Mutational analysis of a nanobody designed against an acylphosphatase

The target was an acylphosphatase from Bacteroidota.

Target sequence: MIRYKVVITGKVQGVFFRKYALEKGRELQLTGWVCNQPDGSVLSMAQGTPEAVEAFIEWCRTGSPSAAVAAVYTEELPASSLPAFHIRN

Starting nanobody (the binder), numbered sequentially along the chain: QVQLVESGGGLVQAEGSLRLSCLVSGDTVDLYRIGWYRQAPGKQREFVARIFGRNYIKYADSVRGRFTISKDNSKKTLYLQMGSLQPEDTAVYYCRLDYPRDYWGQGTQVTVSS

This is the structural model for those sequences.
């Protein structure tokens, strides 16, 4: 199990990014969350198998249909207990 | 800006070996998500091998056991050691760095003759 902090920049708010990320995270059986940040980016804390986390990050390059993703920043963190993947306010 | 320059391609006979290199240049480059893709004539580009994070490596099934991916972070260089080459490995090989955004090299030709 690995944990990644993922910051997604671009036109990524107001385009249903979090809804699609939730669906993707559940499909990949991730734990963690996704939220909008005040600076216009989307932040996710994603935990799962290396394969699942990598697939999630790859998906973030495209994002939702209306998104225009500019960059995806990642940072590996120590794994710990996280609830099932959800949208955080 | 980040630039990727592949080298080491060429003509080789079947069962031969080649080592490809990809030099990554530019400001502040971490090789967290870097790999090789290839495109044969008339085909779509396909995944070959990738290093994700510190040491998570994935290979396409068609190259597993024959190809070895590695990197040298101090030299900002990604490598692909290709062994037991077959004509179906003939393709343009592309280096891809996906951090923090998507970067591609221009490719290097590998031609494997029978």
């Amino acid at each position: 199990m690995i944990r990644y902090k993922v910051v997604i920049t671009g036109k990524v708010q107001g385009v249903f990014f979090r809804k699609y990320a939730l669906e993707k995270g559940r499909e990949l059986q991730l734990t963690g969350w996704v939220c909008n940040q005040p600076d216009g980016s989307v932040l996710s804390m994603a935990q799962g198998t290396p394969e699942a986390v990598e697939a999630f990050i790859e998906w973030c390059r495209t994002g939702s249909p209306s998104a225009a993703v500019a960059a995806v920043y990642t940072e590996e963190l120590p794994a710990s207990s996280l609830p099932a993947f959800h949208i955080r306010n | 800006q980040v630039q990727l320059v592949e080298s080491g391609g060429g003509l080789v006979q079947a069962e031969g070996s080649l080592r490809l290199s990809c030099l990554v240049s530019g400001d502040t480059v971490d090789l967290y998500r870097i790999g090789w893709y290839r495109q044969a004539p008339g085909k779509q580009r396909e995944f070959v091998a990738r290093i994700f994070g510190r040491n998570y490596i994935k290979y396409a099934d068609s190259v597993r056991g024959r190809f070895t991916i590695s990197k040298d972070n101090s030299k900002k260089t990604l490598y692909l050691q290709m062994g037991s080459l077959q004509p179906e490995d003939t393709a343009v090989y592309y280096c891809r760095l996906d951090y923090p955004r998507d970067y591609w090299g221009q490719g290097t030709q590998v031609t494997v003759s029978s």

All structures and outcomes here are computed predictions, not measurements.

1. R50K changed a CDR2 arginine that lay against target E54 and formed a salt bridge with it. The variant was superior to the starting design by the score and was carried forward. Lysine kept both interactions, while binder R33 gained a hydrogen bond to target T74 and binder Y56 traded target I2 for E51. The shorter cation may have let its neighbors settle differently.

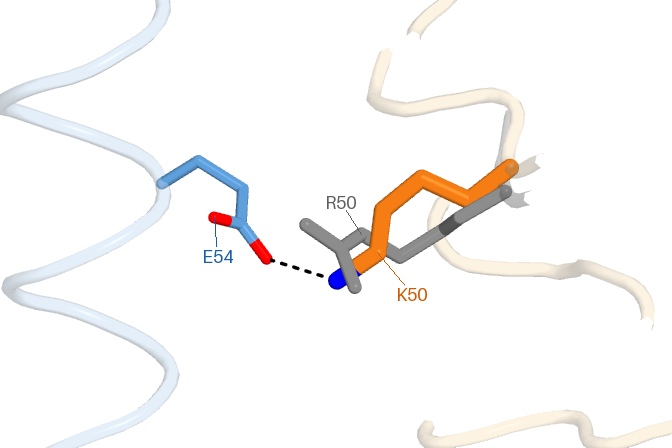
R50K beside target E54, with the old side chain gray, the new one orange and target residues blue. Throughout, dashed lines are the polar contacts of just the one model drawn; the discussion ignores those that don't recur across predictions.

2. Y32F, F52L, G53A and R101N came together. Binder F52 had rested on target Y4, V53, E54 and I57, whereas the other three only grazed the target. The model judged this variant more likely to bind, and it became the best design so far. In a shifted pose, L52 met target E51 and E54, and binder R33 reached Y4 and paired with E54. The smaller leucine may have made room, although no mutation was isolated.

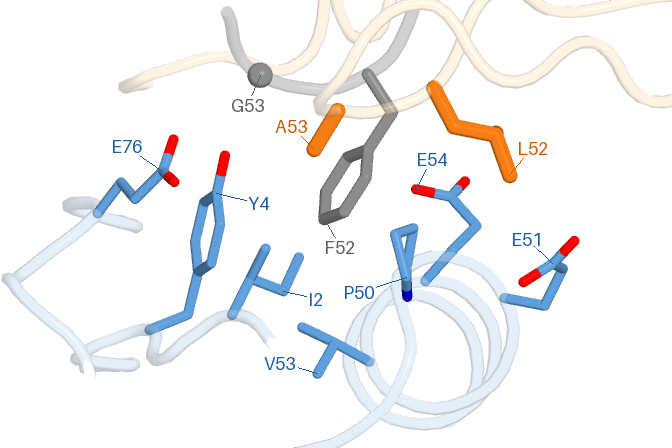
F52L and G53A with target I2, Y4, P50, E51, V53, E54 and E76.

3. The next variant carried F32L, R33N and P100Y. Binder F32 was peripheral, but R33 contacted target Y4, E54, I57 and T74, and P100 lay on Y73 with its backbone hydrogen-bonded to T74. The variant was far inferior by the score and was dropped. It could not be placed reliably, perhaps because asparagine lacked the reach to cover Y4 and tyrosine loosened a loop held by proline.

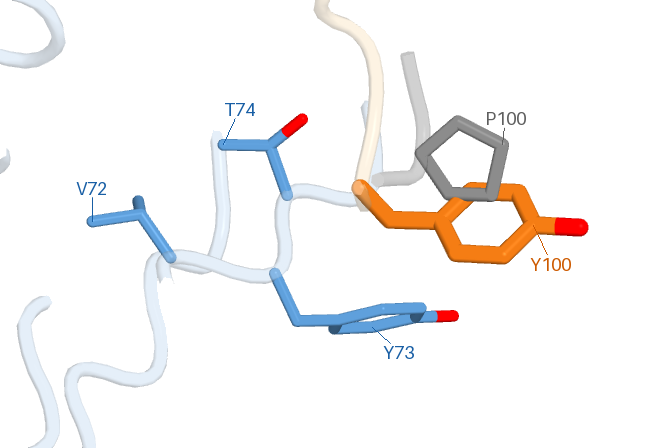
P100Y laid onto the earlier pose, with target V72, Y73 and T74.

4. A53V, Y99V and N101G altered two marginal binder residues and Y99, which covered target Y4, T74 and E75 and hydrogen-bonded to the E76 backbone. Affinity was expected to fall sharply, so the mutations were discarded. The binding mode became uncertain. Valine offers neither the broad ring nor the hydroxyl of tyrosine, making position 99 a plausible cause.

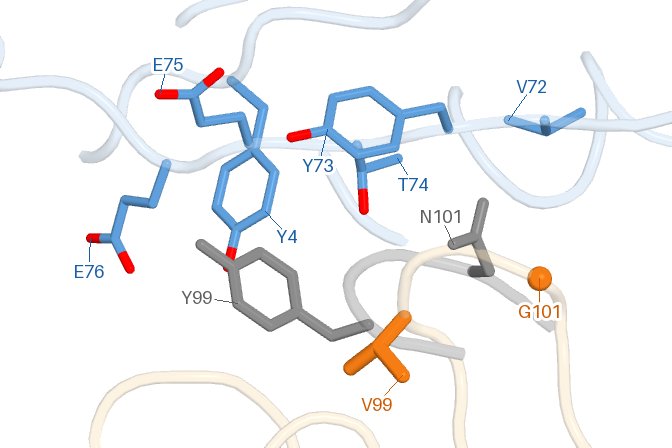
Y99V and N101G laid onto the earlier pose, with target Y4 and V72 to E76.

5. K50L, D98N and Y99H changed the same tyrosine and two charged binder residues. K50 had paired with target E54 and E58, while D98 sat near those acids and paired with R61. By the model, this variant was much less likely to bind, and it was set aside. No dependable pose emerged. Leucine could not replace the lysine's salt bridges, and histidine probably covered less surface than tyrosine.

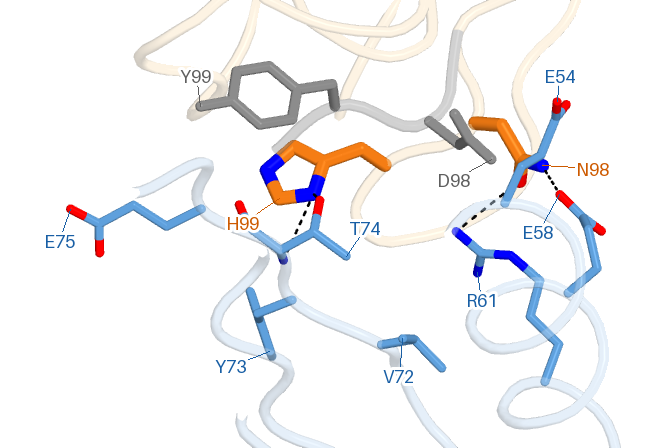
Y99H and D98N with target E54, E58, R61 and V72 to E75.

6. R33Y, Y99K and P100E replaced three binder residues that all contacted target T74, with R33 and Y99 also sharing Y4. The score ranked the variant far below the best design so far, which was retained. Its placement was unresolved. Two flexible, charged side chains in CDR3 may have been poor substitutes for rings lying on the target's strands.

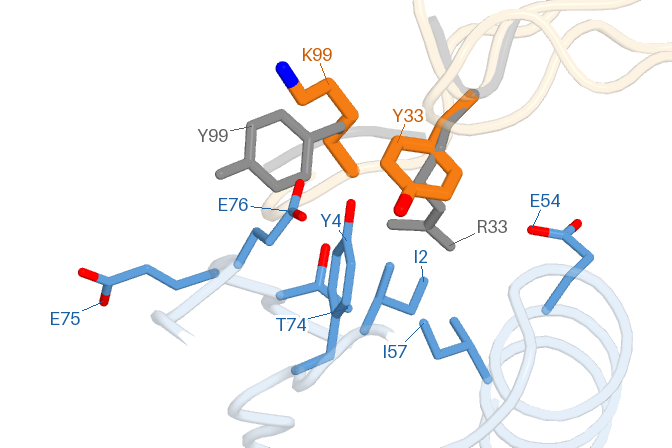
R33Y and Y99K laid onto the earlier pose, with target I2, Y4, E54, I57 and T74 to E76.

7. F32L was combined with Y56V and D98Y. Binder F32 brushed target Y4 and E76, Y56 rested on P50 and E51, and D98 paired with R61. A large reduction in affinity was expected, and none of the three was kept. The model found no convincing orientation. Valine may have been too short to reach the target helix, or tyrosine too bulky at position 98.

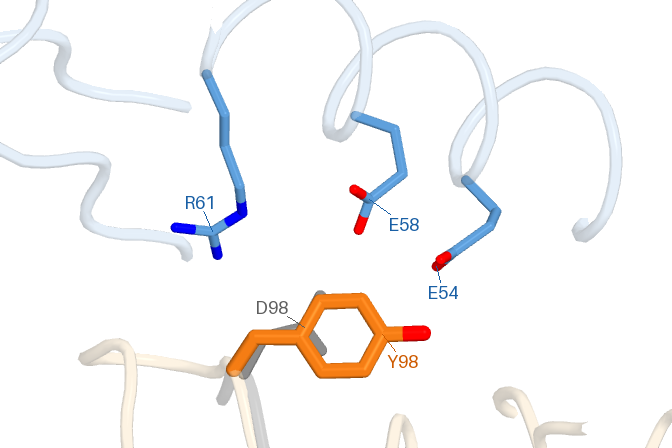
D98Y laid onto the earlier pose, with target E54, E58 and R61.

8. R33F, D98N and D102R each changed a binder charge near target R61. Both aspartates had formed salt bridges with it, but D98 also faced the like charges of E54 and E58. R33, lying on Y4 and I57 and paired with E54, was itself close to R61. This variant was far superior by the score and became the best design so far. The pose shifted: F33 lay on target Y4, E54 and I57, the N98 backbone hydrogen-bonded to R61, and R102 bridged to E58 while resting against the similarly charged R61. Binder L52 and R54 gained backbone hydrogen bonds to target Y4 and E76, respectively. Better charge matching and a nonpolar cover for Y4 probably helped jointly, since D98N had not rescued variant 5.

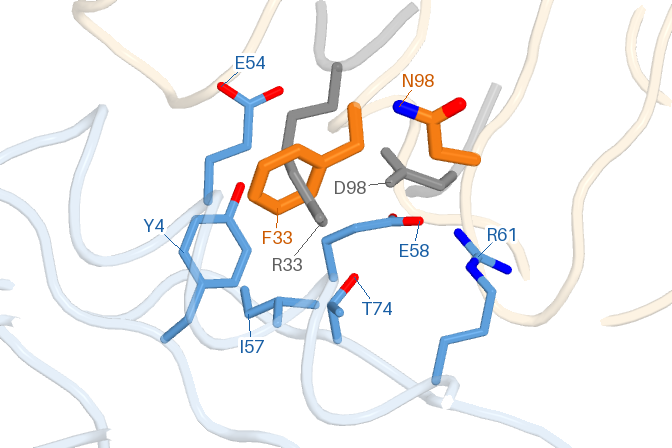
R33F and D98N with target Y4, E54, I57, E58, R61 and T74.

9. F33T, A53V and Y56P followed. Binder F33 had covered target Y4, E54 and I57, A53 now touched I2, and Y56 lay on P50 and hydrogen-bonded to E51. The model made binding much less likely, and the variant was abandoned. No pose was well supported. Two aromatic contacts were removed at once, and valine may have crowded target I2.

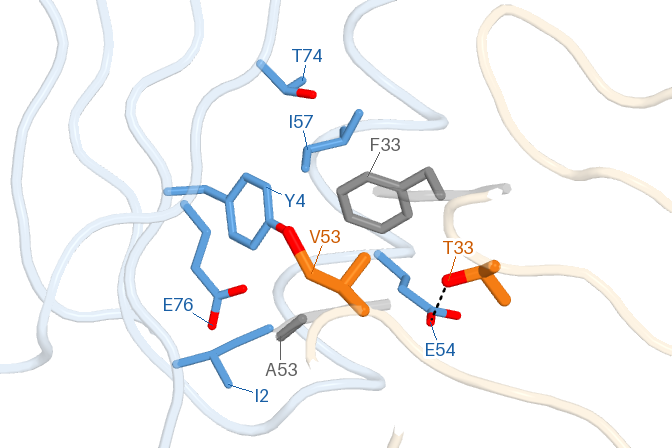
F33T and A53V with target I2, Y4, E54, I57, T74 and E76.

10. D30S, F32L and F33L all fell in CDR1. Binder D30 had skimmed target T74, E75 and E76, F32 leaned on E76, and F33 on Y4, E54 and I57. The combination was expected to enhance affinity and was adopted. L33 lay on target Y4 and T74, L32 made only slight contact, and S30 made no consistent contact. Binder R54 gained a hydrogen bond to the E76 backbone. Position 33 evidently needed no ring, and removing an acid near two target glutamates may have helped.

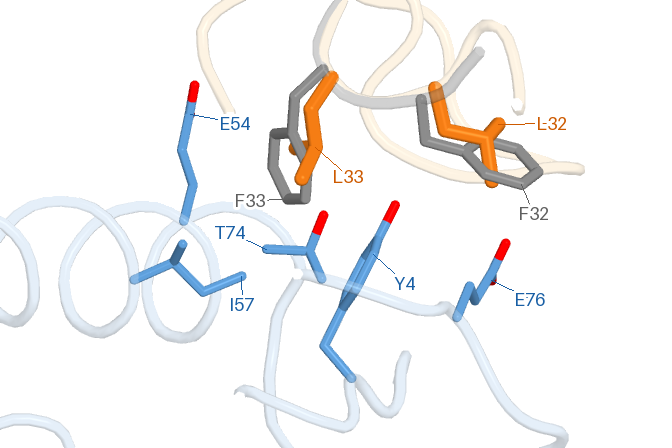
F33L and F32L with target Y4, E54, I57, T74 and E76.

11. L33N accompanied three reversions, K50R, L52F and N101R. Binder L33 had rested on target Y4 and T74, K50 and L52 met E54, L52 also bonded to Y4 through its backbone, and N101 was marginal. The result was far inferior by the score and was rejected. The complex was poorly defined. All three restored residues had been tolerated at the start, pointing to the polar N33 or to a poorer fit in the shifted pose.

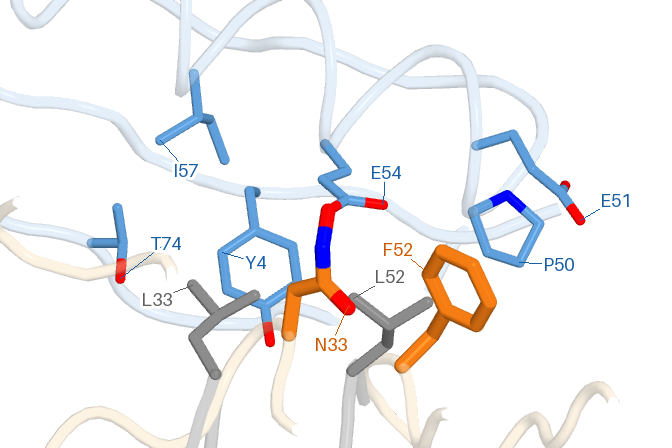
L52F and L33N with target Y4, P50, E51, E54, I57 and T74.

12. L52F, Y56M and Y99E were tested together. Binder L52 contacted target Y4 and E54, and Y56 contacted P50 and E51. Y99 now lay among I57, R61, V72 and T74 and hydrogen-bonded to E58. The mutations were expected to reduce affinity greatly and were not kept. The model settled on no clear arrangement, plausibly because glutamate brought a negative charge near target E58 and could not fill the space left by the ring.

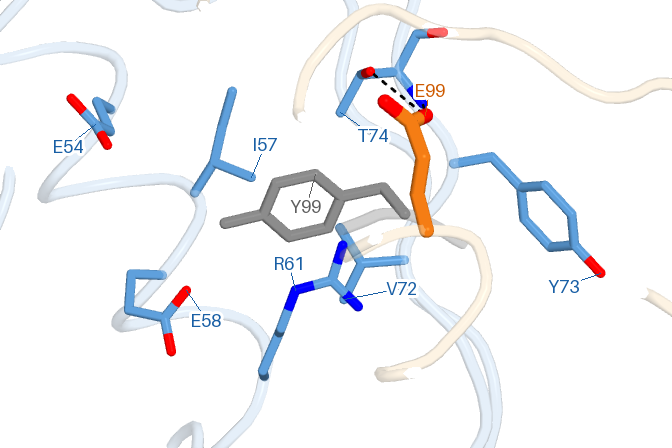
Y99E with target E54, I57, E58, R61 and V72 to T74.

13. L32F, L33D and P100I changed the peripheral binder L32, the leucine on target Y4 and T74, and the proline that lay on Y73 and shared a backbone hydrogen bond with V72. Binding was much less likely by the model, leaving the best design so far unchanged. No reliable interface was predicted. F32 had been tolerated earlier, so a charge against Y4 or a looser CDR3 seemed the likelier cause.

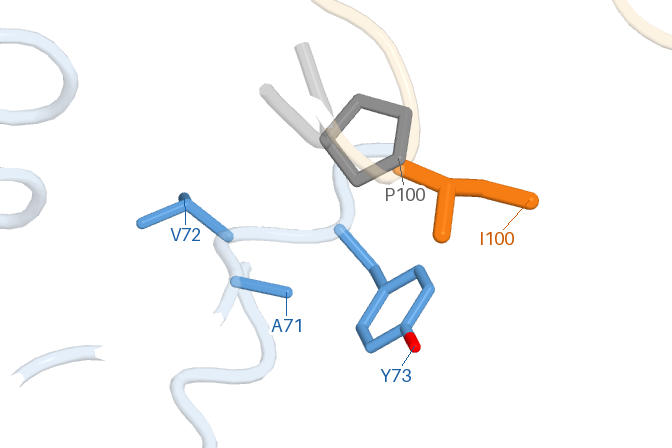
P100I with target A71, V72 and Y73.

14. L33N, K50R, A53G and P100A altered the binder's contacts with target Y4 and T74, with E54, with I2, and with V72 and Y73, respectively. By the score the variant was markedly inferior, and it was dropped. Its position on the target was uncertain. Three of the mutations removed nonpolar surface, and glycine and alanine may also have made the loops more mobile.

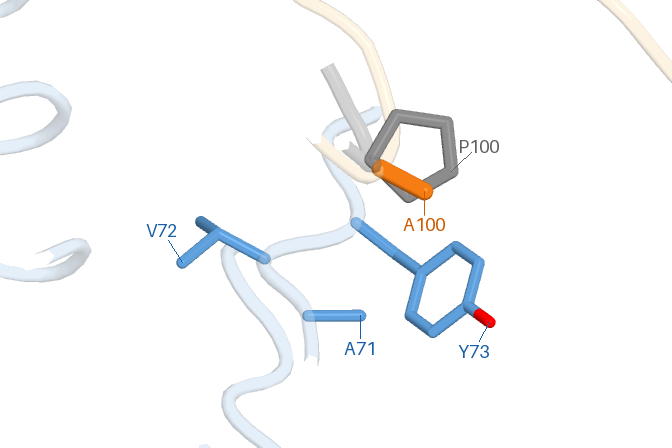
P100A with target A71, V72 and Y73.

15. L32I, K50A and L52F changed a binder residue grazing target Y4 and E76, the lysine paired with E54, and the leucine touching Y4 and E54. Expected affinity dropped steeply, and the variant went no further. The model gave no trustworthy pose. Alanine could not form the salt bridge, and phenylalanine may no longer have fitted at position 52, although these effects were not separated.

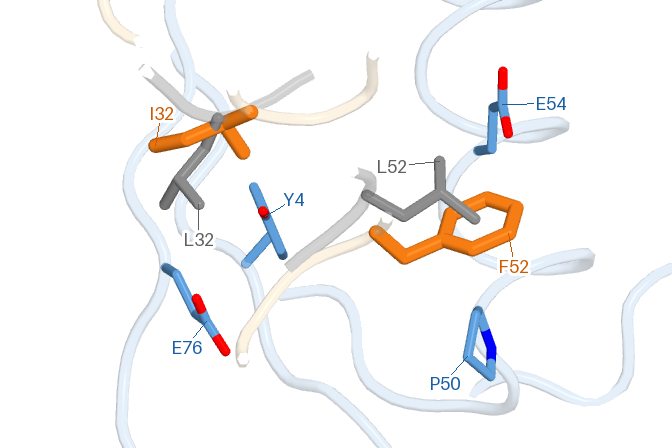
L52F and L32I with target Y4, P50, E54 and E76.

16. L32E, Y99D and R102W replaced binder L32, near target E76, along with Y99 and R102, which both contacted E58 and R61. This variant was far less likely to bind, by the model, and was discarded. It lacked a well-defined pose. The mutations probably placed acids near target E76 and E58 while removing the cation that had paired with E58.

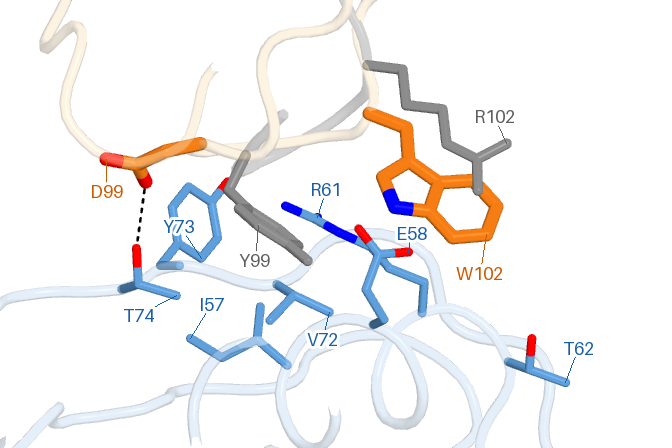
Y99D and R102W with target I57, E58, R61, T62 and V72 to T74.

Variant 10 was the best overall, far superior to the start by the score and with a confidently predicted interface. It carried D30S, Y32L, R33L, R50K, F52L, G53A, D98N, R101N and D102R.

Final sequence: QVQLVESGGGLVQAEGSLRLSCLVSGDTVSLLLIGWYRQAPGKQREFVAKILARNYIKYADSVRGRFTISKDNSKKTLYLQMGSLQPEDTAVYYCRLNYPNRYWGQGTQVTVSS

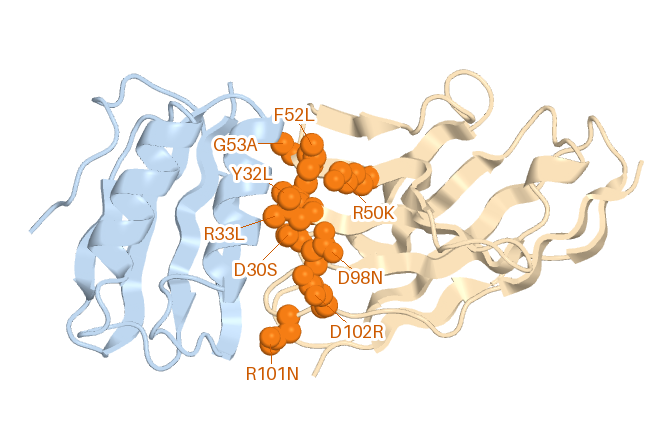
The final complex, with the target pale blue, the binder pale orange and side chains differing from the start shown as orange spheres.

The predictions favored a binder that covered the target's strands with nonpolar groups and met its glutamates with cations. Leucine or phenylalanine at binder position 33 suited target Y4, with the modest L52 and A53 against E54 and I2. Binder K50, R54 and R102 paired with target E54, E76 and E58, respectively, while neutral N98 met R61 through its backbone. Binder Y56 supplied a ring and a hydrogen bond at target P50 and E51, Y99 filled the space between the helix and the V72 to T74 strand, and P100 lay on Y73.

The predictions disfavored small polar or acidic residues at binder position 33, loss of the cation at 50, a return to phenylalanine at 52, acids facing the target's glutamates, and replacement of Y56, Y99 or P100. These cautions came from combined mutations, so they are inferences about each position.